Side-chain replacements in a minibinder against a Bacillales minor capsid protein

The target is a minor capsid protein from Bacillales: MSRLKPIPKKLLIHTVKYEEYLGSSRNGDIYADEITVNHVLIHPSFQVKRTIMGDDRQIKAVIFIDHKHSKPFAEMKPKSKVHFKGKDWIVNACAPIYAFSTTPHHYEVELI

The starting minibinder is: NPEIEEVLRHIGDYISMIYVQMNMSIEELKITIDKLKEKIRRGDSSPAEMRGFAILLIFGEVILEQKEAAANQ

This is the structural model for those sequences.
Amino acid sequence: MSRLKPIPKKLLIHTVKYEEYLGSSRNGDIYADEITVNHVLIHPSFQVKRTIMGDDRQIKAVIFIDHKHSKPFAEMKPKSKVHFKGKDWIVNACAPIYAFSTTPHHYEVELI
Amino acid sequence: NPEIEEVLRHIGDYISMIYVQMNMSIEELKITIDKLKEKIRRGDSSPAEMRGFAILLIFGEVILEQKEAAANQ
């Protein structure tokens, strides 16, 4: 069986800004410097998920980050910030999707 | 591990189906999107299947938008 193909680049039409959550301090949350993540797809999603704390949380959008075409190819950490077209989201979870490999084929990132 | 193999099989299915959707006519893709919406609305599929349908709907709508834009050039 052939290796699983990447997500087609022509569908990865978006660029987002990302600030990685580093932790909290007495003066509030600490974030890394903003980076640009190219060749992703960000799309609305209206799923409801139960958190570990038992609260319901609506997933508002999903980002697809592809191993071949997205730059950089890296996971997004929970509690991190994503900026796109003047709107801000918080990363709820980042699912690595493995296909016949020990390295991820892509990430599916849940935004709230 | 049977659960891991099941997950890998589903991942392969929806990635491959994205490529199938890219080769559909506008009419075929519209029909496919409507079927995906109905499957999602019914909600009687497994969680893994529902995730796959949601992903395919997202990419299907992006592909349809691109195909319709190209047809209007």

All structures and changes in binding described here are computed predictions, and none has been measured.

1. Replacing Y with L at binder position 19 greatly reduces predicted binding. In the starting design, Y19 on helix 2 lies against target K5 and P8 and hydrogen bonds to the backbone of P6. Leucine is shorter and has no hydroxyl, which may explain why the variant cannot be placed reliably on the target. The starting design remains the best so far.

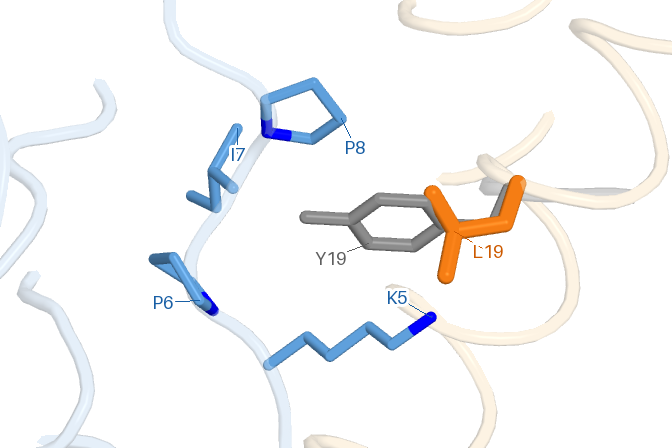
Y to L at position 19, overlaid on the earlier pose, with the old side chain gray, the new one orange and target K5, P6, I7 and P8 blue. Only one of the repeated predictions is pictured each time, with dashes for its possible hydrogen bonds; the discussion ignores those that don't recur across predictions.

2. With V to Q at position 62, the variant is expected to be a much weaker binder. V62 on helix 4 rests against target L41, whereas the glutamine variant has no dependable bound structure. A longer, polar side chain probably suits this hydrophobic contact poorly.

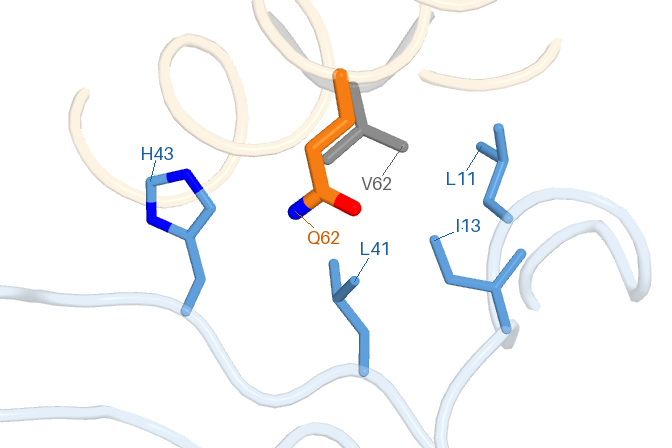
V to Q at position 62, overlaid on the earlier pose beside target L11, I13, L41 and H43.

3. Two replacements together, I to V at position 15 and F to W at position 59, decrease predicted affinity. On helix 2, I15 contacts target H105 and H106, while valine keeps H105, loses H106 and picks up L4. On helix 4, tryptophan meets the same target residues as F59: I7, L11, L41 and F64. Either the lost histidine contact or the bulkier ring could be responsible.

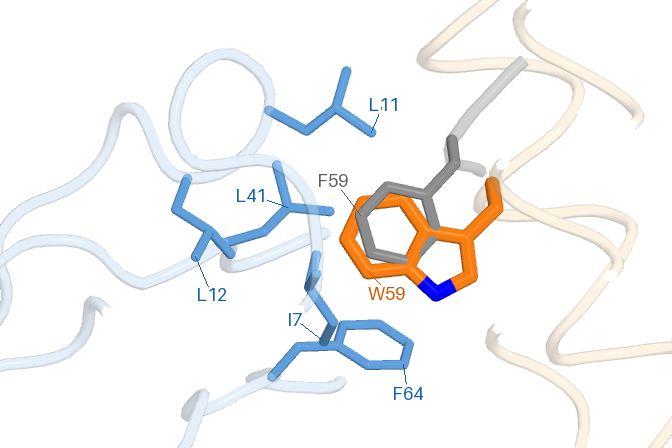
F to W at position 59, with target I7, L11, L12, L41 and F64.

4. Y to F at position 14 is predicted to be very damaging. Y14 on helix 2 leans on target H106 and hydrogen bonds to E108. Phenylalanine lacks only the hydroxyl, yet no convincing complex emerges, suggesting that the bond to the target's carboxylate matters a great deal.

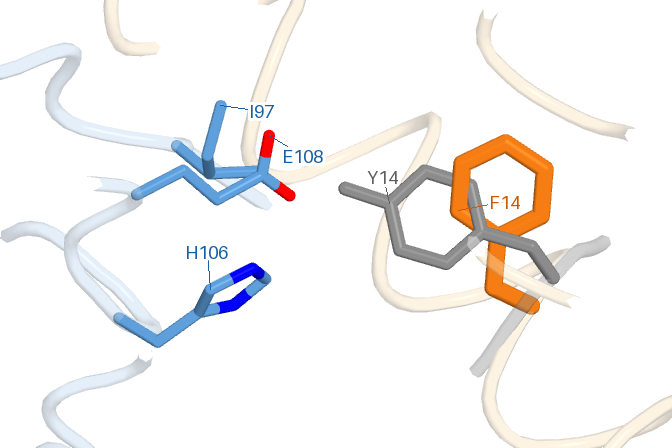
Y to F at position 14, superimposed on the earlier pose with target I97, H106 and E108.

5. Predicted affinity decreases sharply with E to L at position 61. E61 on helix 4 only grazes target H43, and the leucine variant's position on the target is uncertain. So slight a contact does not explain so large a loss.

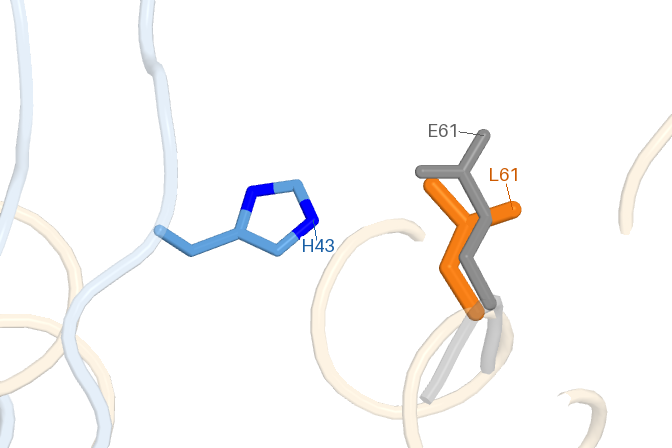
E to L at position 61, overlaid on the earlier pose next to target H43.

6. The variant with M to F at position 22 is expected to be a far weaker binder. M22 on helix 2 nestles against target P8, K10 and L11. With phenylalanine there is no well-defined binding arrangement, perhaps because a rigid ring cannot follow this surface as flexible methionine does.

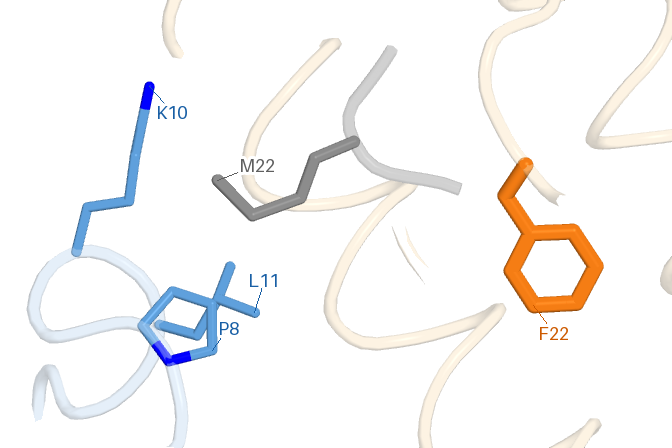
M to F at position 22, shown on the earlier pose with target P8, K10 and L11.

7. Combining M to I at position 22 with I to S at position 58 greatly reduces predicted binding. I22 keeps the contacts with target P8 and K10 but loses L11. On helix 4, I58 touches target H43 and F64, while serine keeps H43, adds a hydrogen bond to it and loses F64. The new bond apparently cannot make up for the lost hydrophobic contacts, though neither replacement can be singled out.

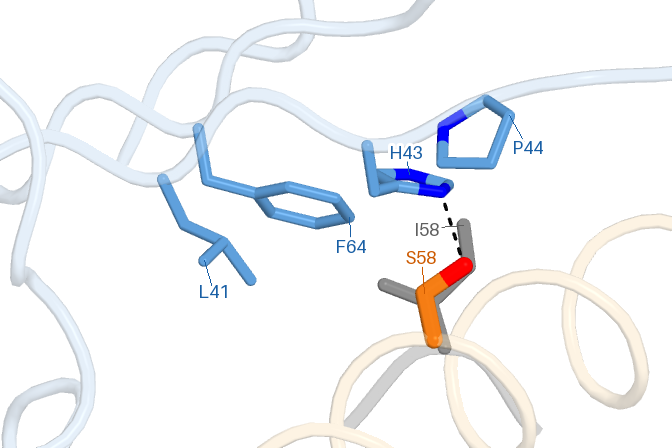
I to S at position 58, with target L41, H43, P44 and F64.

8. Q to N at position 66 decreases predicted affinity. Q66 on helix 4 hydrogen bonds to the backbone of target K10, whereas asparagine merely brushes K10 and L11. The same amide on a side chain one carbon shorter seems unable to reach its partner. Binder I55 gains a contact with target E108, but that does not rescue the variant.

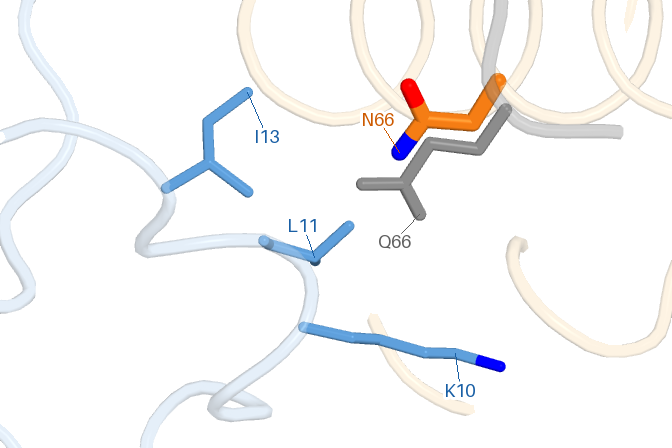
Q to N at position 66, with target K10, L11 and I13.

9. Replacing F with N at position 59 is predicted to be severely damaging. F59 sits in the hydrophobic patch formed by target I7, L11, L41 and F64, and the asparagine variant yields no trustworthy complex. A small polar amide would probably leave that patch underfilled.

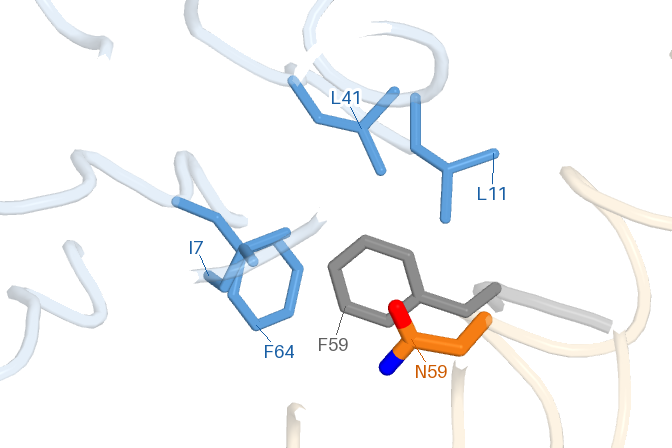
F to N at position 59, overlaid on the earlier pose among target I7, L11, L41 and F64.

10. When M to F at position 22 is paired with F to Q at position 59, predicted binding is greatly reduced. Both original residues touch target L11, each from a different helix, and the new contacts cannot be assigned. F22 alone already gives a large predicted loss, so this variant says little about glutamine itself.

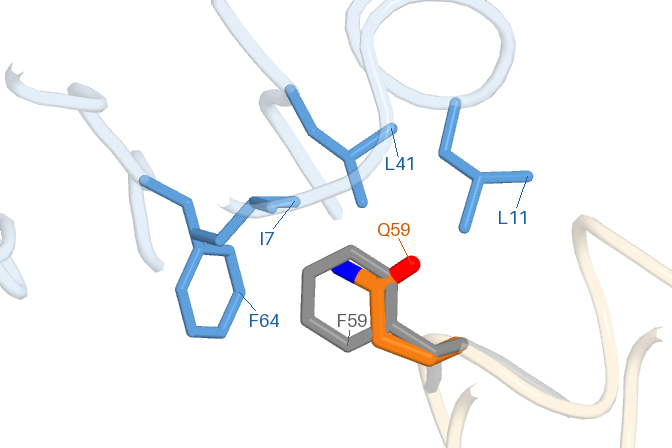
F to Q at position 59, superimposed on the earlier pose with target I7, L11, L41 and F64.

11. Q to L at position 66 is expected to make a much weaker binder. Leucine's side chain cannot form the hydrogen bond that Q66 makes to the backbone of target K10, and the bound arrangement becomes uncertain. Together with the asparagine result, this suggests that the position needs both a polar group and enough reach.

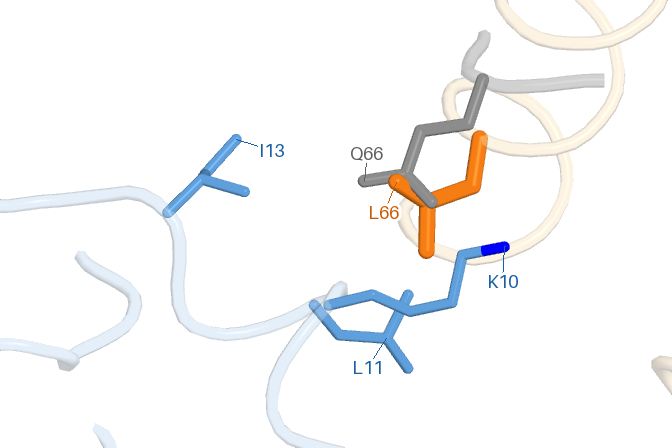
Q to L at position 66, shown on the earlier pose beside target K10, L11 and I13.

12. With R to N at position 51 and F to Q at position 59, predicted affinity decreases steeply. R51 on helix 4 forms a salt bridge with target E108, although it also lies near the like charge of target K49. The variant, which cannot be positioned with confidence, gives up both that arginine and the F59 ring. Every polar replacement at position 59 so far accompanies a large loss, so the separate importance of R51 is unclear.

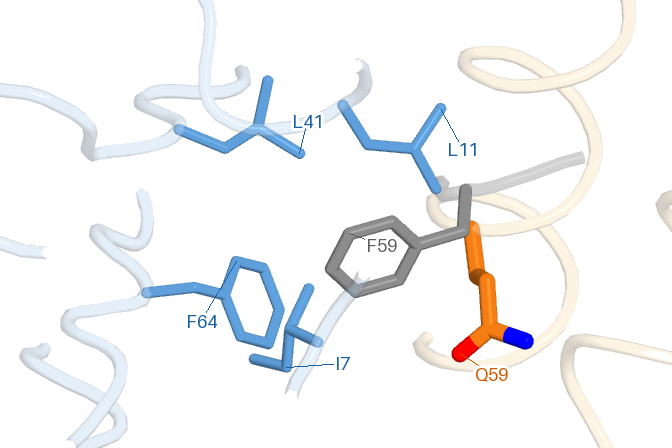
F to Q at position 59 in this variant, overlaid on the earlier pose with target I7, L11, L41 and F64.

13. I to Q at position 58 is predicted to be highly damaging. I58 lies against target H43 and F64, and no reliable contacts can be read for glutamine. As with the serine-containing variant, the result is consistent with a need for a nonpolar side chain against these rings. The starting design is still the best so far.

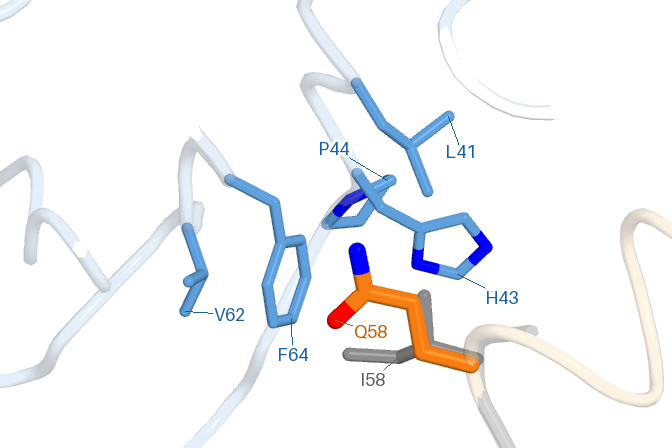
I to Q at position 58, overlaid on the earlier pose with the target's L41, H43, P44, V62 and F64.

14. With A to R at position 54, predicted binding is improved. A54 on helix 4 has no consistent contact with the target, while arginine extends to lie against target Q47. Neighbouring binder I55 also gains a contact with target E108. The longer side chain plausibly widens the interface without disturbing what is already there. This variant becomes the best design so far, and R54 is carried forward.

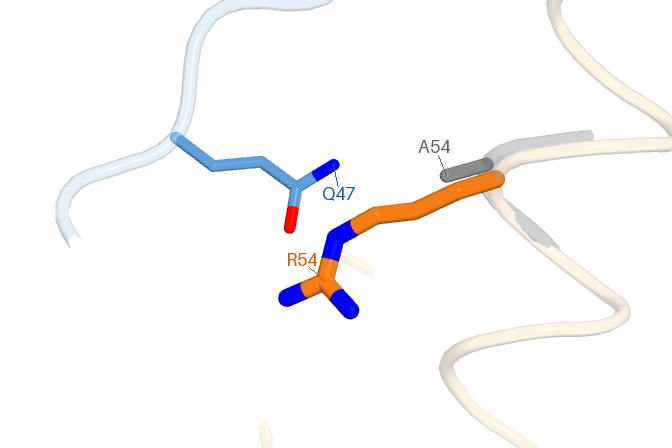
A to R at position 54, with target Q47.

15. Adding G to P at position 12 and A to S at position 48 increases predicted affinity over the R54 design. In the loop before helix 2, G12 only skims target L4, whereas proline settles against both L4 and I97. Binder I11 gains a contact with target F100, while binder I55 loses its contact with E108. Position 48 on helix 4 makes no lasting contact as either residue. Proline, which adds nonpolar surface and may stiffen the loop, is the likelier contributor, but neither replacement is tested alone. Both are carried forward with R54.

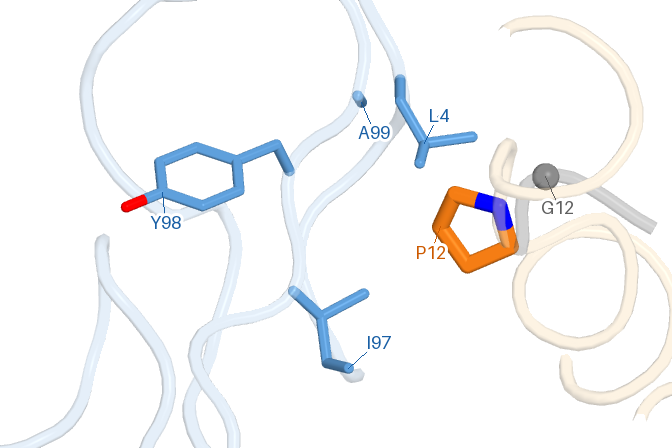
G to P at position 12, with the old binder overlaid on the new pose near target L4, I97, Y98 and A99.

16. A to E at position 70 leaves predicted binding essentially unchanged from the best design so far. A70 on helix 4 has no persistent target contact, while glutamate forms a salt bridge with target K10. That lysine also gains a contact with binder Q66 and loses one with binder M22. These changes may cancel, or the salt bridge may be too exposed to water to add much. The replacement is not kept.

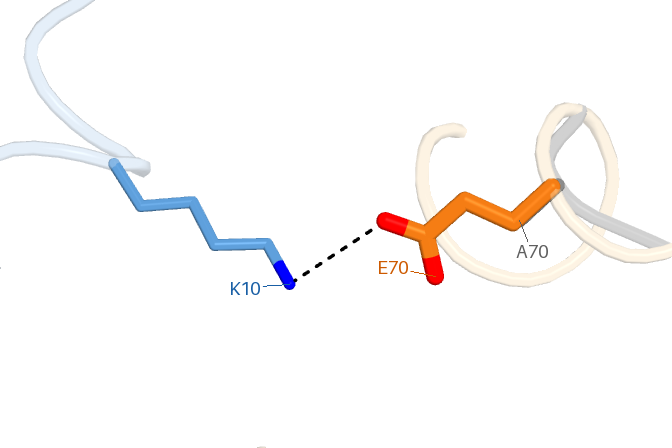
A to E at position 70, with target K10.

The best design overall is variant 15, which carries P12, S48 and R54 and is expected to be a stronger binder than the starting design: NPEIEEVLRHIPDYISMIYVQMNMSIEELKITIDKLKEKIRRGDSSPSEMRGFRILLIFGEVILEQKEAAANQ

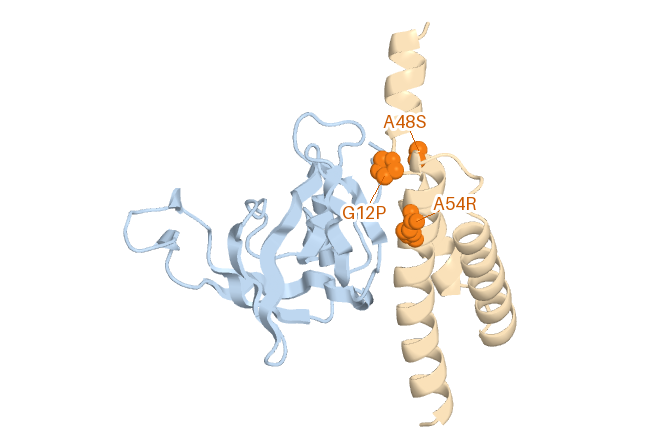
The whole final complex, with the target pale blue, the binder pale orange and the side chains that differ from the start as orange spheres.

The predictions favor a binder that covers the target's hydrophobic patch at I7, L11, L41 and F64 with closely fitting nonpolar side chains. In the confidently modelled final interface, helix 4 does this with F59, surrounded by I55, I58, V62 and I63. Helix 2 adds I18 and a flexible M22 around target P8, and I15 against target L4, H105 and H106.

They also favor polar groups with enough reach for specific partners: binder Y14 to target H106 and E108, binder Y19 to the backbone of target P6, and binder Q66 to the backbone of target K10. Binder R51 keeps its salt bridge with target E108, though its contribution is not isolated. The predicted gains come with new contacts at little-used positions: a long arginine at 54 reaching target Q47 and, tested only alongside S48, a loop proline at 12 against target L4 and I97.

The predictions argue against polar residues at binder positions 58, 59 and 62, against removing the hydrogen-bonding groups at 14, 19 and 66, and against shortening the side chain at 66. Extra bulk or hydrophobicity is no general remedy, since F22, L61 and the pairing of V15 with W59 all reduce predicted binding.